The target was a Bacteroidales protein containing an HNH endonuclease signature motif: MATKQIKPIFGGAYEATEDGEIYSLKRKERRLMVGVVKASGYRMVVITVGRKKQYHNVHRLIAETFIPNPKNYREVNHKDGNKLNNAVANLEWVTASQNQLHAVTSGLRPSLKLNYEKASEIRELYASGNYTQREIAALFNVGKSLIADIINNKRWKRQD

The starting design was a 64-residue minibinder: DDDFNFDEELIEYLARAAIKEGDGDEDAARELFKKYLEQNGIPFTPMLEEMFEAYLDDVEAEEQ

The site had two parts. Target strands presented a largely nonpolar surface of V36, M44, V46 and Y55, flanked by K38 and K53, while nearby loops carried the basic K26, R27 and R31. The binder lay across both, mainly through its third helix. All structures and binding outcomes here came from evaluating computer-built interfaces, and none was measured. Each step mutated the parent, meaning the best design so far; mutations always refer to the binder.

The first step combined F4M, Y13R and M47I. Binder F4 had rested against target V36, K38 and M44, binder M47 against target M44 and Y55, and Y13 had no lasting contact. Predicted affinity was much higher, and this variant became the parent. Binder M4 and I47 now both met target M44 and Y55, binder P46 reached target V36, and R13 stayed off the interface. A closer nonpolar fit may explain the gain, though no mutation could be credited alone.

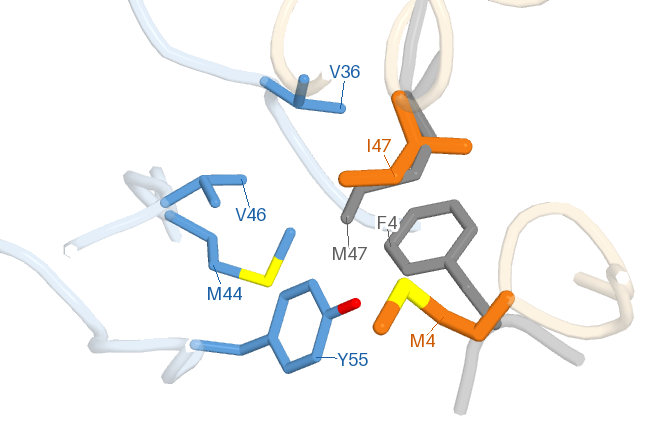
M47I and F4M beside target V36, M44, V46 and Y55, with old side chains gray, new ones orange and target residues blue. These views use one predicted model apiece and draw its polar contacts as dashes; the text follows the consensus of the predictions, so the two can differ.

Next came I47M, M51D and Q64Y. Binder I47 had covered target M44 and Y55, M51 had lain on target V46, K53 and Y55, and Q64 had grazed target K26 and K28. Computed binding went down sharply, and the binder could not be placed reliably. Methionine at 47 had been tolerated at the start, so a likelier cause was the cost of burying aspartate's charge at 51.

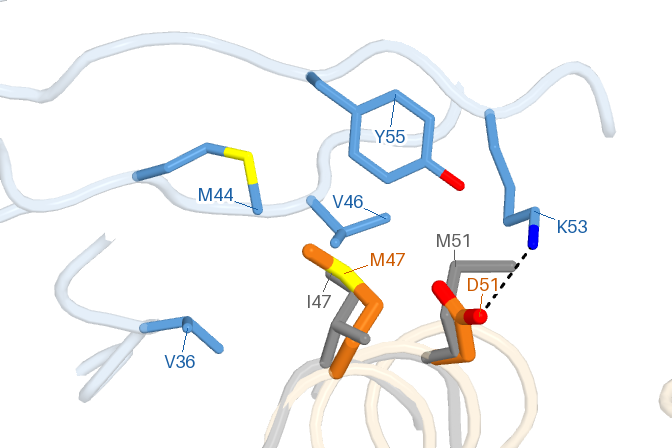
I47M and M51D near target M44, V46, K53 and Y55.

The third step introduced F6H, E53P and L56F. Binder F6 had brushed target Y55, E53 had held target R27 by a salt bridge and a backbone hydrogen bond, and L56 had leaned on the same arginine. The variant was a far poorer predicted binder, with an uncertain pose. Proline lacks the amide hydrogen a helix needs and may have distorted the main binding helix.

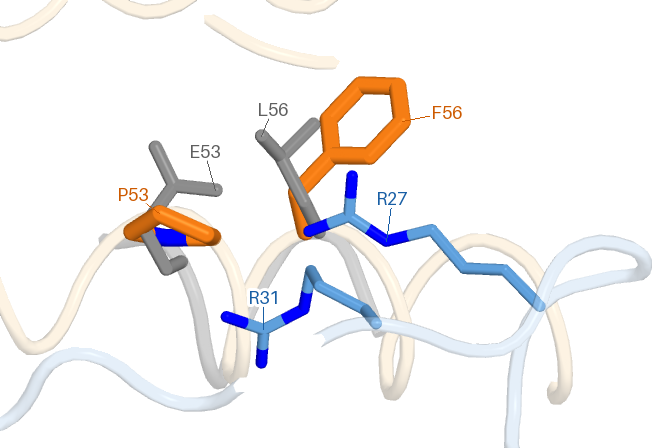
E53P and L56F near target R27 and R31.

N5Y, A54I and D58Y followed. Binder N5 had no regular partner, A54 sat against target V46 and K53, and D58 formed salt bridges to target K26 and K53 and a hydrogen bond to target T48. Predicted binding was much weaker. Binder Y5 found target V36, I54 touched target V46, I47 and K53, and Y58 hydrogen-bonded to the target backbone at R51 and K53. However, the salt bridges at 58 disappeared and the binder shifted, taking its own I47 off target M44 and Y55. Added bulk probably displaced the helix.

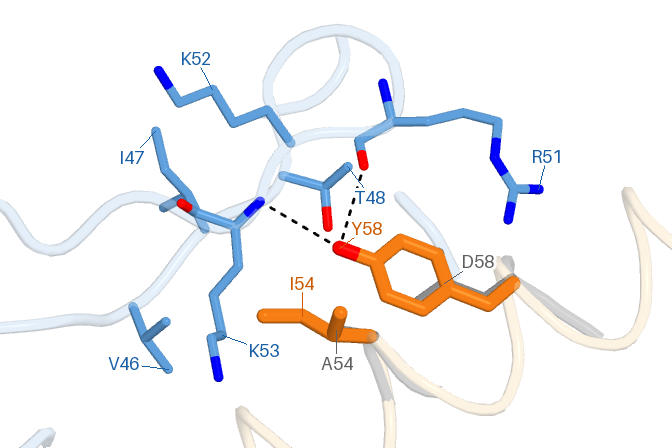
D58Y and A54I among target V46, T48, R51 and K53.

The fifth step tested E8D, I42V and E53K. Binder E8 had hydrogen-bonded to target Y55, I42 made no sustained contact, and E53 was paired with target R27. Predicted affinity was essentially unchanged, and the parent was kept. The new lysine lay near the like charge of target R31, but binder E60 took up a salt bridge to target R27. Binder D8 paired with target K53, which lost its contacts with binder A54, Y55 and D58. These exchanges may have balanced out, and the glutamate at 53 appeared dispensable.

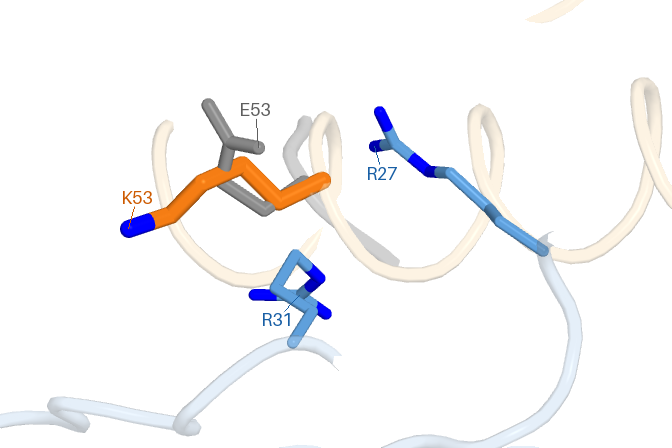
E53K near target R27 and R31.

E26Y, E50L and E53R were then made together. Binder E26 and E53 had each formed a salt bridge with target R27, while E50 lay along target G35, V36 and V46 and hydrogen-bonded to the G35 backbone. Predicted affinity decreased steeply, and no dependable pose emerged. Leucine could not supply that hydrogen bond, and removing acids while adding arginine presumably suited the basic loop badly.

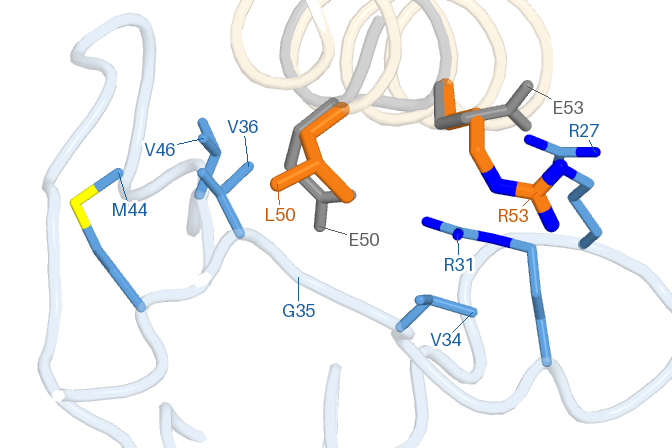
E50L and E53R near target R27, R31, G35, V36 and V46.

The seventh step comprised E12L, L56Y and Q64F. Binder E12 had paired with target R51, L56 touched target R27, and Q64 skimmed target K26 and K28. Computed binding went down heavily, leaving the placement unclear. The lost salt bridge or an awkward ring at 56 could have been responsible.

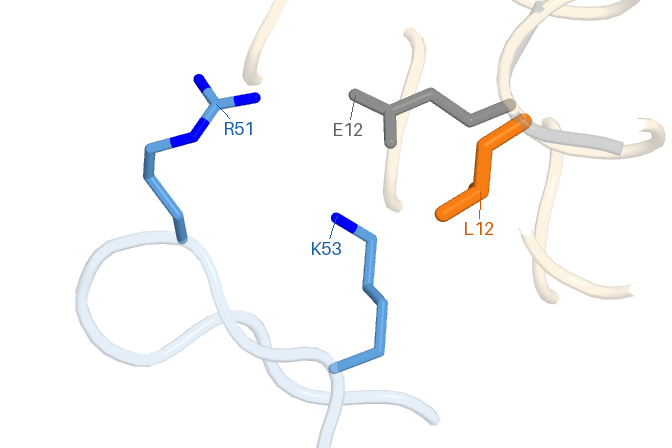
E12L near target R51 and K53.

F6M, E12T and I47T altered the binder's light contact with target Y55, its salt bridge to target R51 and its cover over target M44 and Y55, respectively. Predicted affinity was far lower, and the pose was unresolved. Threonine is branched like isoleucine but smaller and polar, so at 47 it probably matched the nonpolar surface less well.

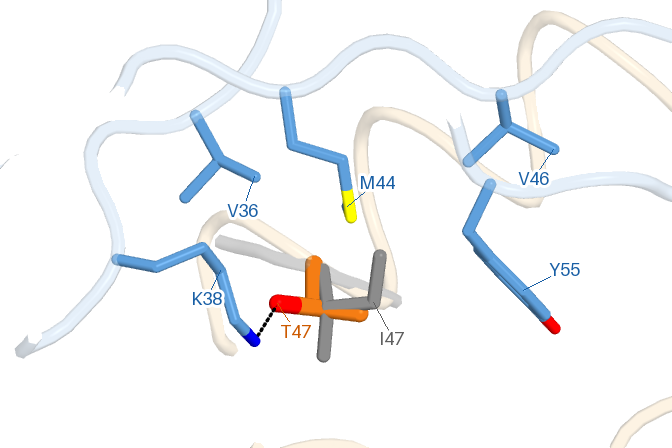
I47T near target V36, M44, V46 and Y55.

In the ninth step the mutations were E50I, D57E and D58Y. Binder E50 had bonded to the target G35 backbone, D57 had engaged target S24, K26, R27 and R31, and D58 had linked target K26, T48 and K53. The result was a much poorer predicted binder with no well-defined position. Several polar anchors had changed at once, so whether the longer acid at 57 was tolerable remained unknown.

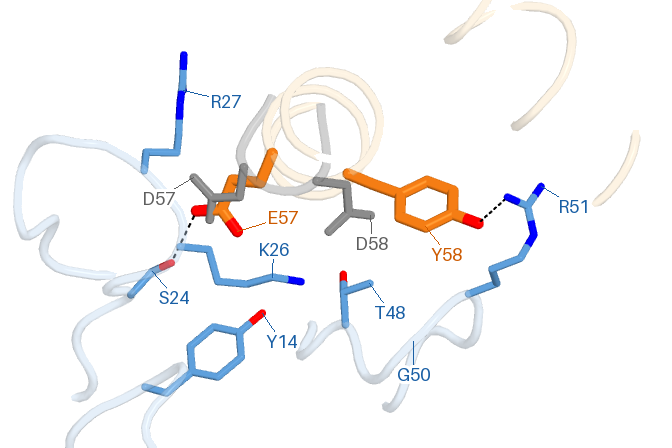
D57E and D58Y near target S24, K26, R27 and T48.

E53P and L56F returned, now with E62Q. Binder E53 and L56 had both contacted target R27, whereas E62 had no persistent partner. Predicted binding was again far weaker and the pose doubtful. The repetition implicated the shared pair without separating proline from phenylalanine.

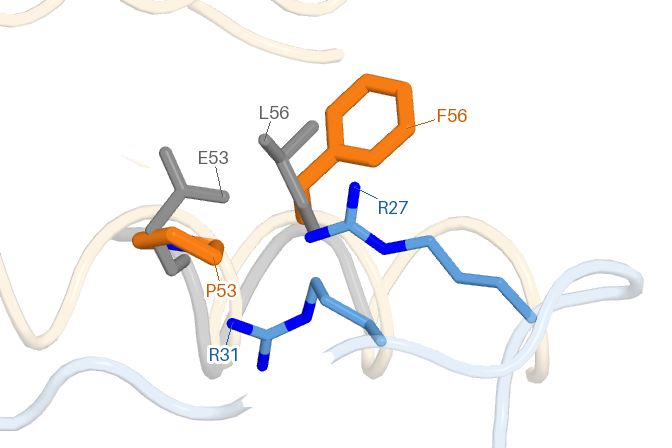
E53P and L56F beside target R27 and R31.

The eleventh step brought E12Y, E50T and A61E. Binder E12 had bridged to target R51, E50 had reached the target G35 backbone, and A61 had only grazed target K26. Predicted affinity decreased greatly, with no trustworthy placement. Every replacement of E12 or E50 had accompanied a large loss, suggesting that these glutamates mattered, though neither was changed alone.

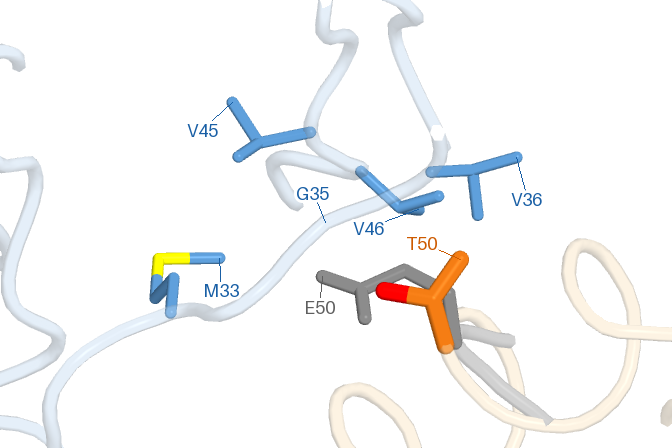
E50T near target G35, V36 and V46.

A61E was next combined with E53L and L56V. Binder A61 had been at the fringe of target K26, while E53 and L56 had engaged target R27. Predicted affinity increased, and the variant became the new parent. Binder E61 formed a salt bridge with target K26, and Q64 gained a hydrogen bond to that lysine's backbone. V56 kept the contact with target R27, which L53 only brushed. The firmer hold on K26 plausibly outweighed the bonds given up at 53, which also suggested that the previous loss arose at 12 or 50.

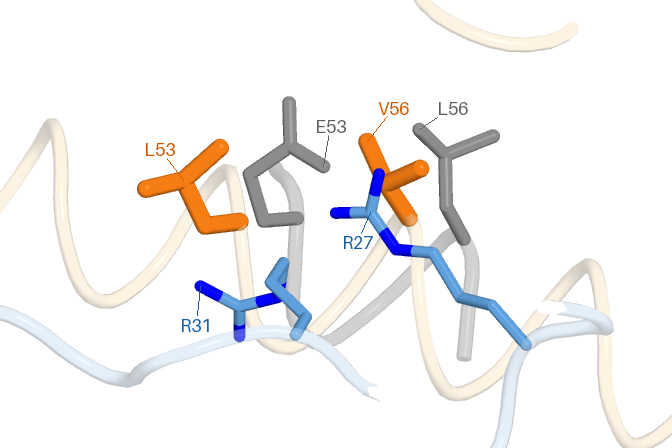
E53L and L56V near target R27 and R31.

The thirteenth step applied D1L, A54T and V56R. In the new parent, binder D1 paired with target K38, A54 met target V46 and K53, and V56 touched target R27. Computed binding went down markedly. Although T54 hydrogen-bonded to the target V46 backbone, L1 could form no salt bridge and R56 put positive charge beside target R27 and R31. Binder D57 lost its salt bridge to R27, and E61 its bridge to K26. Despite a new pairing of binder E60 with R27, poorer charge matching seemed the likely cause.

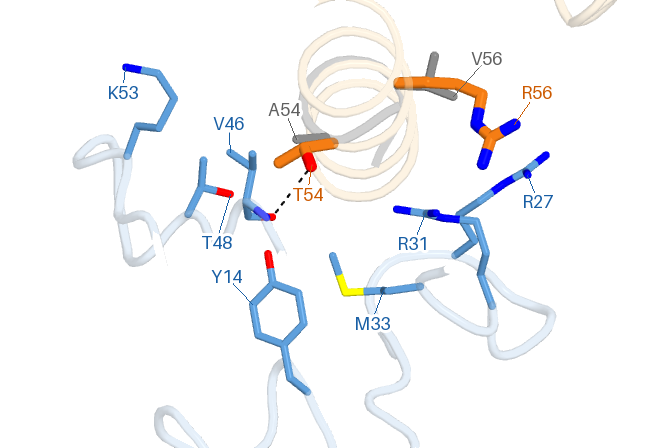
A54T and V56R near target R27, R31, V46 and K53.

L53M, E60D and Q64E came next. Binder L53 had lightly touched target R27 and R31, E60 had rested on R27, and Q64 had bonded to the target K26 backbone. Predicted affinity was much lower. M53 settled against target R31, but D60 and E64 made no lasting contact, binder D57 let go of target R27, and D1 lost its bridge to target K38. Negative charge apparently helped little unless it reached a partner.

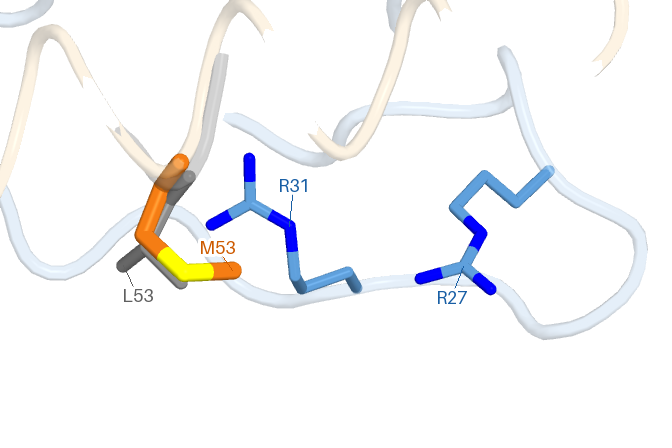
L53M near target R27 and R31.

The fifteenth step joined L53D, A54I and E60V. Binder L53 had skirted target R27 and R31, A54 had fitted against target V46 and K53, and E60 had contacted R27. Predicted binding was substantially weaker. D53 gained a salt bridge to target R31 and I54 kept alanine's partners, but V60 lost contact. The binder shifted, separating its P46 from target V36 and its I47 from target M44. Both A54I variants had moved, suggesting little spare room at 54.

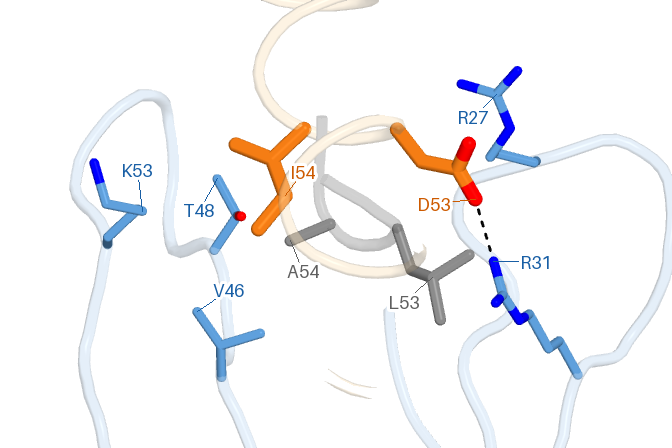
A54I and L53D near target R27, R31, V46 and K53.

E8K, D58K and E60M replaced acids that had contacted, in turn, target Y55, the target K26, T48 and K53 group, and target R27. Computed binding went down by a wide margin, and the pose became indeterminate. Lysine at 58 would have faced the lysines that aspartate had attracted, making repulsion a likely contributor.

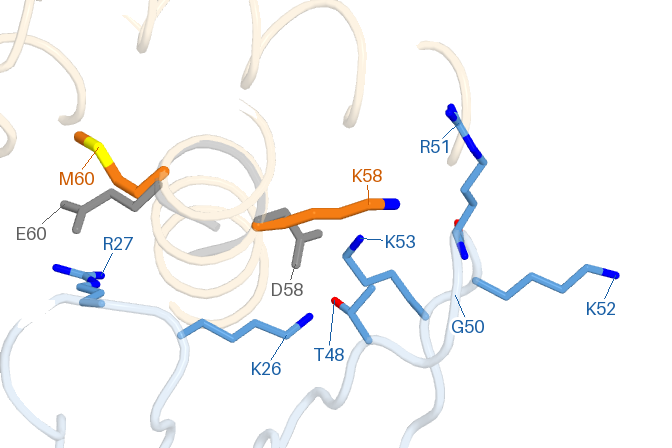
D58K and E60M near target K26, R27, T48 and K53.

The best design came from the twelfth step and carried F4M, Y13R, M47I, E53L, L56V and A61E. It was a far better predicted binder than the start, with a confidently modelled interface.

Its sequence was: DDDMNFDEELIERLARAAIKEGDGDEDAARELFKKYLEQNGIPFTPILEEMFLAYVDDVEEEEQ

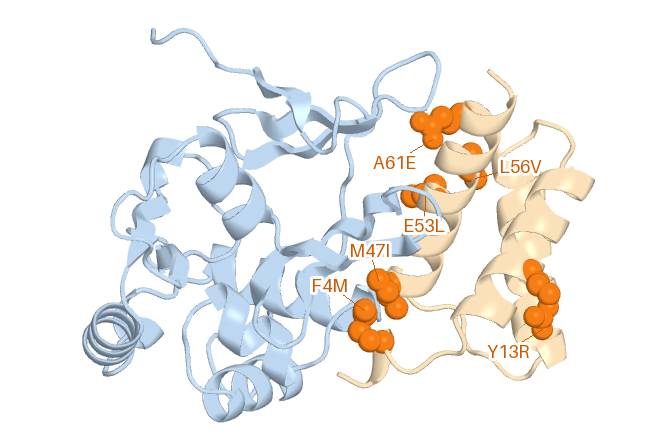
The final complex, with the target pale blue, the binder pale orange and side chains that differ from the start as orange spheres.

Since mutations came in groups, the preferences of single positions remained inferences. Over target V36, M44, V46 and Y55, the predictions favored nonpolar binder residues, namely M4, P46, I47 and M51, with a small alanine at 54. Around these they favored acids within reach of a partner: binder E50 at the target G35 backbone, D57 at S24, R27 and R31, D58 at K26, T48 and K53, E60 at R27 and E61 at K26. Binder D1, E12 and E26 offered possible outlying support, and position 53 needed no acid. The predictions disfavored polar groups at 47 or 51, bulk at 54, aromatic rings or positive charge at 56 or 58, and proline in the middle of the binding helix.